# Editing a minibinder against HybG

The target is hydrogenase maturation factor HybG: MCIGVPAKIIEVGEDCHHFASAEVSGVTVKINISLVCEGSPQALVGRWVLLHVGFAMSLLDEEEALNTLEALKTMQMI

The starting design is a 72-residue minibinder: SPERRQLVLEAFDAFIADVNAMPLSNPKAIRLFLKQMVRFIRQQPEERDEIIRRFREKVPSPEVIKMFDELL

The predicted pose of the binder on its target:
Amino acid sequence: MCIGVPAKIIEVGEDCHHFASAEVSGVTVKINISLVCEGSPQALVGRWVLLHVGFAMSLLDEEEALNTLEALKTMQMI
Amino acid sequence: SPERRQLVLEAFDAFIADVNAMPLSNPKAIRLFLKQMVRFIRQQPEERDEIIRRFREKVPSPEVIKMFDELL
């Protein structure tokens, strides 16, 4: 079972086809941003995304991301 | 693009598989996951109708479908 986990984008490449670096609970992972990236990926730096199966699936605002992380921790899913 | 559309549909099929693997005794977890799926659907307007049809076809629980419909 692989539930989506909020991640914060910390570094991006030159265009939407390059992987981005995102932080998940202190761990940096490379993720595919093609589903959320439009035009320049630089606008994604600092933004929260829902990470599922190596993809940024959707954009989250910070309140949604933090609430989701808390819910996942409470249910012991992360 | 046809490549983007295939990625969208494959990502959603993975969501469906994950929701079907959840025990029905944990409705809060199911609801959280359904919110994630609905947020994804809202960002994919071209695939929305196909995605919803796949969800209703592949999810056996009427209770889960009802929660999904409430969140749409």
């Amino acid at each position: 079972m692989c539930i989506g986990v909020p991640a914060k984008i910390i570094e991006v490449g030159e265009d939407c086809h390059h992987f981005a670096s995102a932080e998940v609970s202190g761990v940096t992972v490379k993720i595919n941003i093609s589903l959320v990236c439009e035009g320049s990926p630089q606008a994604l730096v600092g933004r929260w995304v829902l990470l599922h199966v190596g993809f940024a699936m959707s954009l989250l605002d910070e309140e949604e991301a933090l609430n989701t992380l808390e819910a996942l921790k409470t249910m012991q899913m992360i | 693009s046809p490549e983007r559309r295939q990625l969208v549909l494959e990502a959603f099929d993975a969501f469906i598989a994950d929701v079907n693997a959840m025990p029905l005794s944990n409705p809060k977890a199911i609801r959280l996951f359904l919110k994630q799926m609905v947020r994804f659907i809202r960002q994919q307007p071209e695939e929305r109708d196909e995605i919803i049809r796949r969800f209703r076809e592949k999810v056996p629980s009427p209770e889960v479908i009802k929660m999904f419909d409430e969140l749409l």

The site on the target combines an N-terminal loop (Cys2, Ile3, Gly4), a strand surface (Leu50, His52, Phe55, Met57, Ser58) and a helical flank (Glu64, Leu72, Met75). The binder meets it with helices 1 and 2. All structures and binding changes here are computational predictions, unconfirmed by measurement. Each candidate is made from the best design so far, called the incumbent.

1. The edit is alanine 14 to valine, in helix 1, where the alanine only grazes target His52. When introduced into this binder, it has no clear effect on predicted binding. The valine rests against His52, but that extra contact seems too modest to matter. The starting design remains the incumbent.

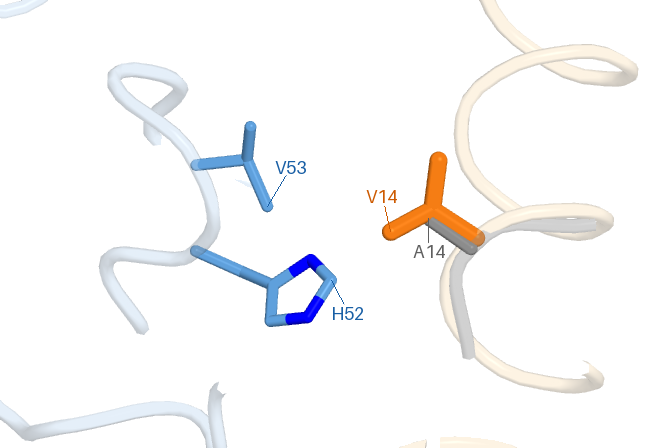
Alanine 14 to valine beside target His52 and Val53, with the old side chain gray, the new one orange and target residues blue. In every panel, a dashed line is a polar contact in that particular model; some don't hold up in repeat predictions, and the text doesn't count them.

2. Phenylalanine 40 to tryptophan changes a helix 2 residue that lies against target Met57. Relative to the incumbent, it makes the modelled interaction weaker. The candidate has no reliable bound position, so its contacts are unknown. The larger indole ring may not fit the space that a phenyl ring occupies. Phe40 stays.

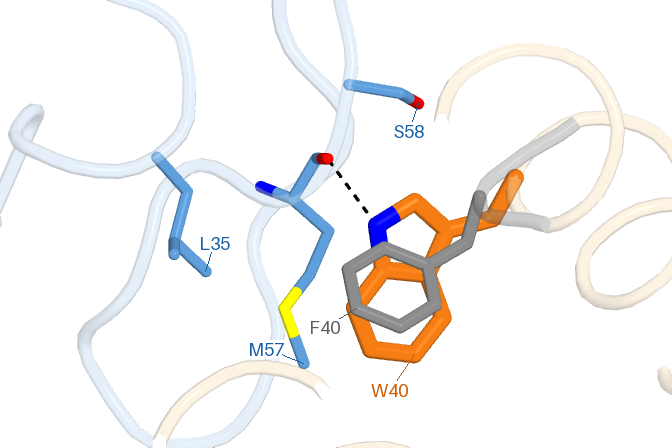
Phenylalanine 40 to tryptophan, with target Leu35, Met57 and Ser58.

3. Glutamine 36 to aspartate replaces a helix 2 residue that hydrogen bonds to the backbone of target Gly4 and packs against Gly4 and Leu50. With the incumbent as the baseline, the edit lowers predicted affinity and is dropped. The binder's placement becomes uncertain. Aspartate probably falls short of the backbone and brings a charge into partly nonpolar surroundings.

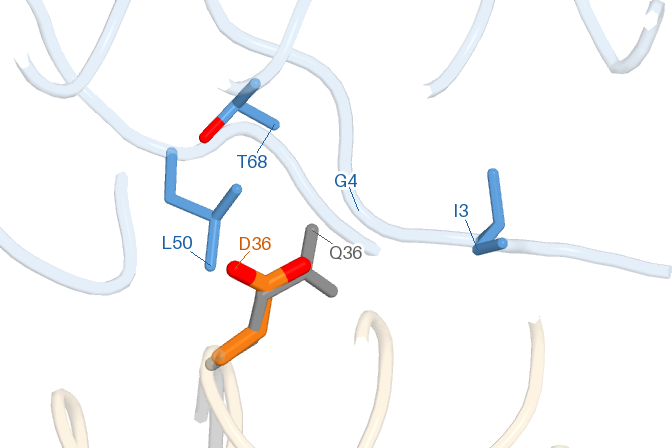
Glutamine 36 to aspartate, with target Ile3, Gly4, Leu50 and Thr68.

4. This candidate combines methionine 22 to tryptophan, leucine 32 to tryptophan and glutamine 43 to valine. Met22, in a binder loop, brushes target Ile3. In helix 2, Leu32 contacts target Ile3, Leu72 and Met75, and Gln43 contacts target Ser58. With these edits in place, predicted binding falls, and none is kept. No dependable pose emerges. The tryptophans may crowd the interface, but no single edit can be blamed.

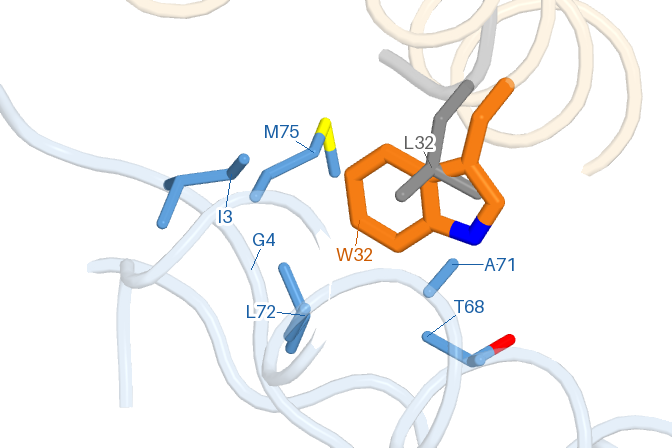
Leucine 32 to tryptophan, with target residues including Ile3, Leu72 and Met75.

5. Glutamine 36 to tyrosine puts an aromatic ring where the amide meets target Gly4 and Leu50. Against the target, this candidate is predicted to perform on par with the incumbent. Tyrosine keeps Leu50 and trades Gly4 for packing and a hydrogen bond with target Thr68, while binder Arg39 loses touch with target Leu60. The gains and losses plausibly cancel, and Gln36 stays.

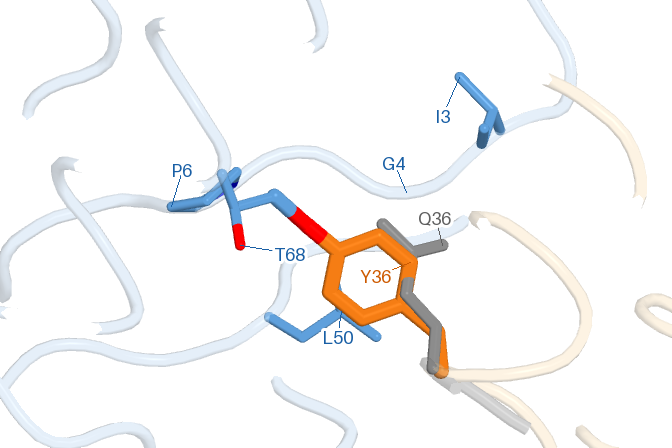
Glutamine 36 to tyrosine, with target residues including Gly4, Leu50 and Thr68.

6. Aspartate 18 to isoleucine comes with phenylalanine 40 to valine and glutamine 43 to aspartate. Asp18, in helix 1, touches target Cys2 and hydrogen bonds to target His52; the other two meet target Met57 and Ser58, respectively. When introduced into this binder, the edits impair predicted binding and are discarded. The bound arrangement is unresolved. Removing a hydrogen-bonding group, shrinking a hydrophobic side chain and adding a charge could each contribute.

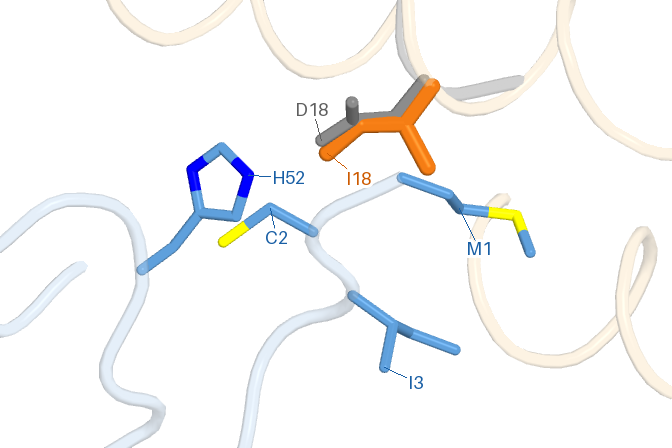
Aspartate 18 to isoleucine, overlaid on the earlier design's pose, with target Met1, Cys2, Ile3 and His52.

7. Phenylalanine 40 to aspartate swaps the ring on target Met57 for a small acid. Relative to the incumbent, it makes the computed interaction weaker, and the binder cannot be placed with confidence. A carboxylate is costly to strip of water and is probably a poor partner for the nonpolar methionine. The starting design still stands.

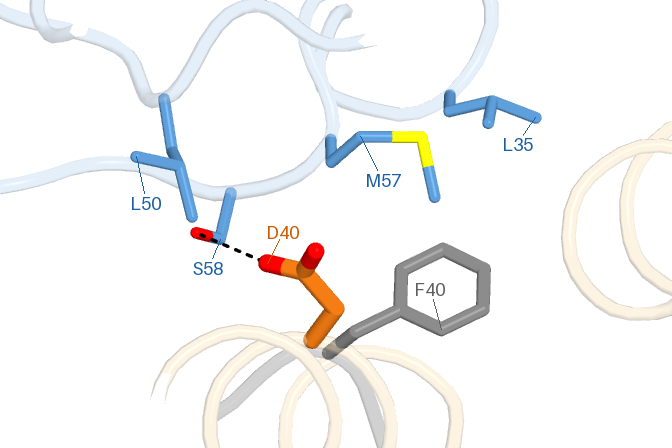
Phenylalanine 40 to aspartate, with target Leu35, Leu50, Met57 and Ser58.

8. Arginine 39 to threonine shortens a helix 2 residue that lies on target Ser58 and Leu60 and forms a salt bridge with target Glu64. With the incumbent as the baseline, the edit raises predicted affinity greatly. Threonine only skims target Ser58, Leu59, Leu60 and Glu64, so the contacts do not explain the gain. Perhaps confining the long, flexible arginine costs more than its salt bridge repays. This candidate becomes the incumbent.

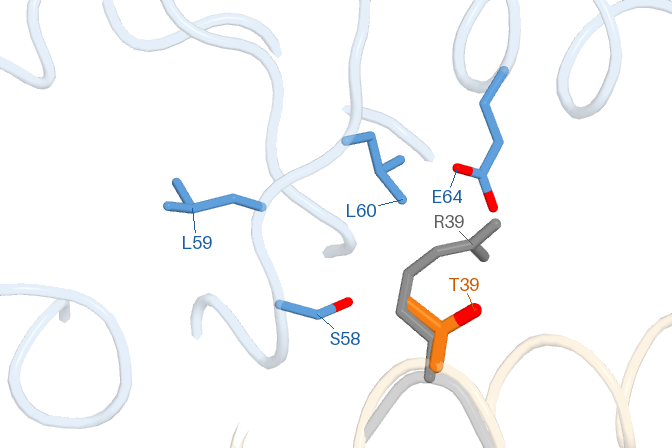
Arginine 39 to threonine, with target Ser58, Leu59, Leu60 and Glu64.

9. Phenylalanine 15 to methionine alters a helix 1 residue that presses on target His52 and Met57. With this edit in place, predicted binding rises. The new side chain keeps only the Met57 contact. Being slimmer and more flexible than a ring, it may settle more easily against the strand surface while remaining hydrophobic. The incumbent now carries Met15 and Thr39.

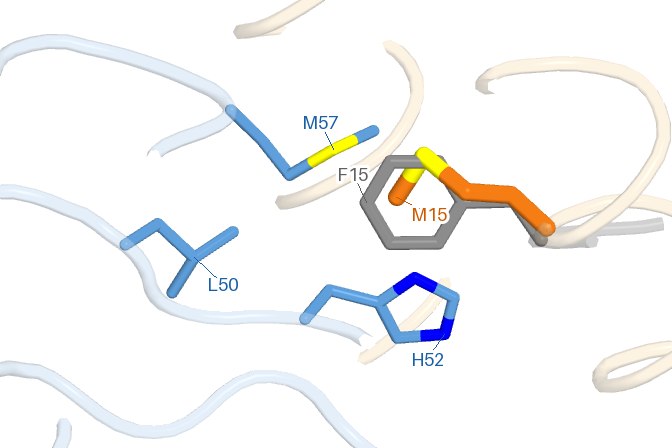
Phenylalanine 15 to methionine, with target Leu50, His52 and Met57.

10. Valine 8 to serine places a small polar residue in helix 1, where the valine contacts target Leu35. Against the target, the candidate is expected to perform about as well as the incumbent. Serine hardly reaches Leu35, which suggests that the valine's contact contributes little. The edit is not carried forward.

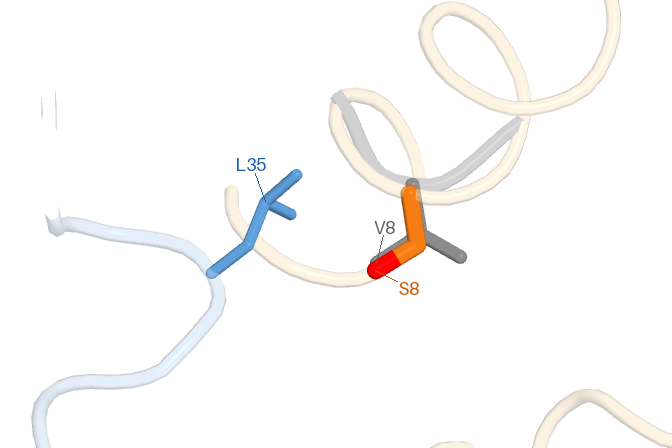
Valine 8 to serine, with target Leu35.

11. The edits are leucine 7 to phenylalanine, glutamine 36 to serine and phenylalanine 40 to arginine. Leu7, in helix 1, sits against target Phe55; Gln36 engages target Gly4 and Leu50, and Phe40 covers target Met57. When introduced into this binder, they severely impair predicted binding and are rejected. No trustworthy pose is available. A charge beside Met57 and a serine too short for Gly4 are plausible causes, though the effects cannot be separated.

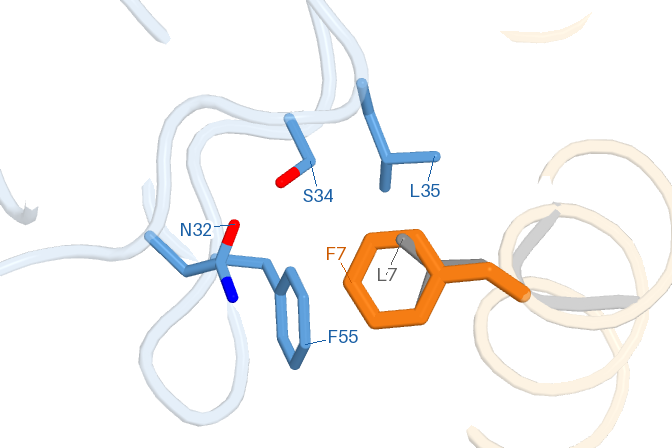
Leucine 7 to phenylalanine, overlaid on the earlier design's pose, with target Asn32, Ser34, Leu35 and Phe55.

12. Leucine 7 to phenylalanine now accompanies aspartate 18 to phenylalanine and leucine 32 to isoleucine. Binder Leu7 meets target Phe55, Asp18 meets target Cys2 and His52, and Leu32 meets target Ile3, Leu72 and Met75. Relative to the incumbent, the edits make the modelled interaction far weaker, so none is adopted. With the placement uncertain, added bulk and the missing hydrogen bond to His52 are only possible explanations.

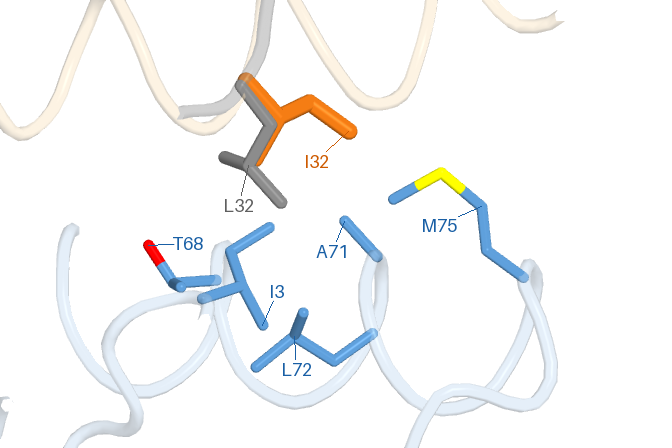
Leucine 32 to isoleucine, overlaid on the earlier design's pose, with target residues including Ile3, Leu72 and Met75.

13. This candidate joins aspartate 18 to asparagine, phenylalanine 33 to isoleucine and threonine 39 to leucine. Asp18 engages target Cys2 and His52, Phe33 in helix 2 touches target Ile3, and Thr39 grazes target Ser58 and Glu64. With these edits in place, predicted binding falls sharply, and the incumbent holds. Asparagine keeps the old contacts and adds a hydrogen bond to the Cys2 backbone, isoleucine still meets Ile3, and leucine rests on Ser58. Binder Val8 loses target Leu35, but the contacts do not account for so large a drop.

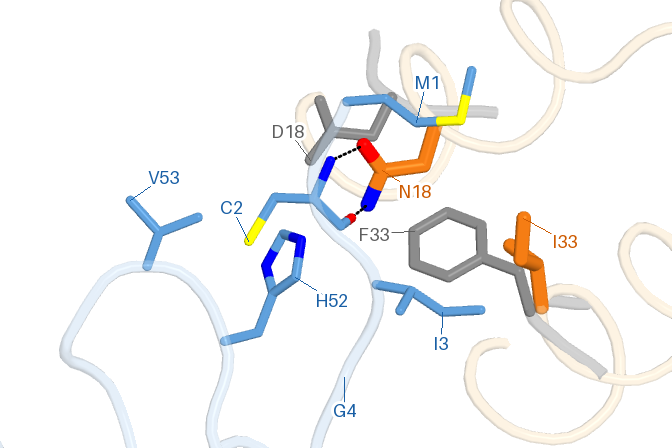
Aspartate 18 to asparagine and phenylalanine 33 to isoleucine, with target residues including Cys2, Ile3 and His52.

14. Alanine 14 to glutamate comes with aspartate 18 to glutamate and threonine 39 to arginine. Ala14 brushes target His52, Asp18 engages target Cys2 and His52, and Thr39 skims target Ser58 and Glu64. Against the target, this candidate is predicted to perform far worse than the incumbent and is set aside. Glu14 finds no steady partner, Glu18 keeps the His52 hydrogen bond but loses Cys2, and binder Val8 loses target Leu35. Arg39 regains its packing and salt bridge, yet undoing the edit of candidate 8 probably contributes to the decline; the glutamates may too.

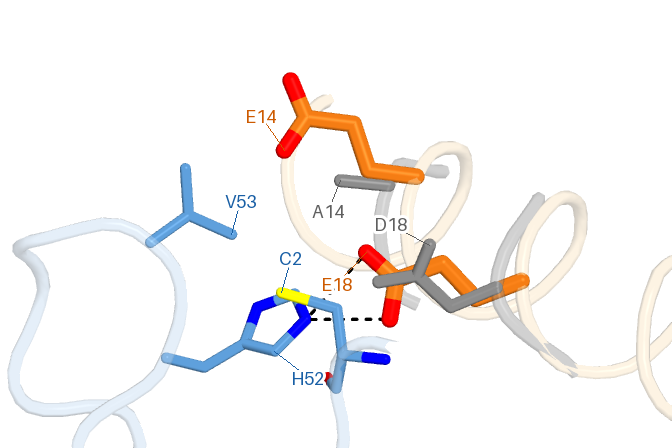
Aspartate 18 to glutamate and alanine 14 to glutamate, with target Cys2, His52 and Val53.

15. Glutamine 36 to methionine puts a nonpolar side chain of similar length where the amide meets target Gly4 and Leu50. With the incumbent as the baseline, it lowers computed affinity, so Gln36 stays. Methionine contacts target Ile3, Gly4 and Leu50 but lacks the backbone hydrogen bond. Binder Val8 also loses target Leu35, binder Leu32 loses target Ile3, and binder Gln44 loses its hydrogen bond to the Leu35 backbone. Since tyrosine makes a substitute hydrogen bond and breaks even, packing alone seems insufficient here.

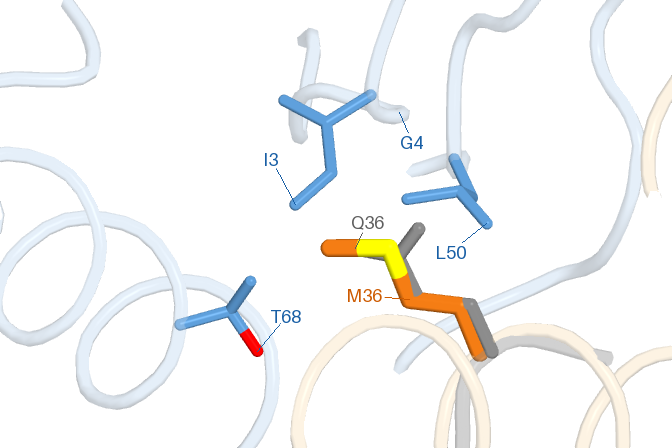
Glutamine 36 to methionine, with target Ile3, Gly4, Leu50 and Thr68.

16. The edits are valine 8 to alanine, alanine 14 to valine and isoleucine 51 to leucine. Val8 contacts target Leu35, Ala14 grazes target His52, and Ile51, in helix 3, has no lasting target contact. When introduced into this binder, they improve predicted binding, and all are kept. Ala8 scarcely reaches Leu35, Val14 lies against target His52 and Val53, and Leu51 still lacks a steady partner. Binder Met15 gains target His52 and binder Phe40 gains target Leu35, while binder Leu32 loses target Met75. The helices may seat more snugly, but no edit earns sole credit, and Val14 alone makes no clear difference in candidate 1.

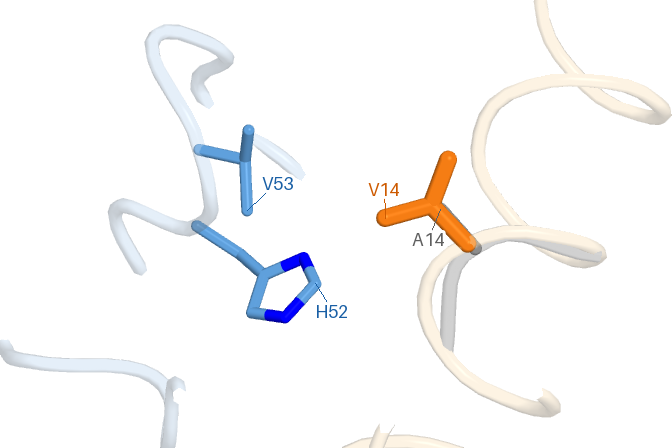
Alanine 14 to valine, with target His52 and Val53.

The best design overall is candidate 16, which carries Ala8, Val14, Met15, Thr39 and Leu51: SPERRQLALEAFDVMIADVNAMPLSNPKAIRLFLKQMVTFIRQQPEERDELIRRFREKVPSPEVIKMFDELL

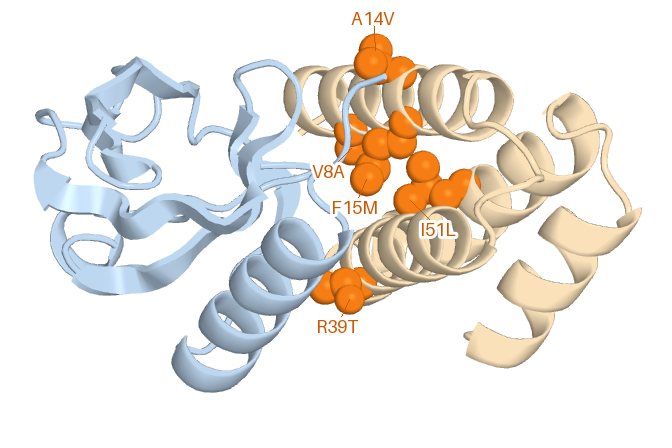
The whole final complex, with the target pale blue, the binder pale orange and side chains that differ from the start as orange spheres.

This design is predicted to bind far better than the start, and its interface is modelled with confidence. The predictions favor a hydrophobic face over the target's strands and nearby loops. Binder Leu7 covers target Leu35 and Phe55; binder Ala11, Met15 and Phe40 gather on target Met57; and binder Val14 meets target His52 and Val53. Binder Leu32 and Phe33 extend this face to target Ile3. Flexible methionine is preferred to phenylalanine at position 15, whereas position 40 favors phenylalanine over tryptophan or aspartate.

Around that face, the predictions favor keeping the polar anchors. Binder position 36 appears to need a long, neutral side chain that can hydrogen bond, as glutamine does with the target Gly4 backbone. Binder Asp18 bonds to target His52, although its replacements appear only alongside other edits. Binder Arg4 and Gln44 bond to the target Leu35 backbone, Arg4 also pairs with target Glu38, and binder Gln43 bonds to the target Leu59 backbone, but none of these is tested alone.

At binder position 39, the predictions strongly favor small threonine over arginine, even at the price of a salt bridge. They argue against extra bulk or charge at position 40, and against a short acid or a purely nonpolar side chain at position 36.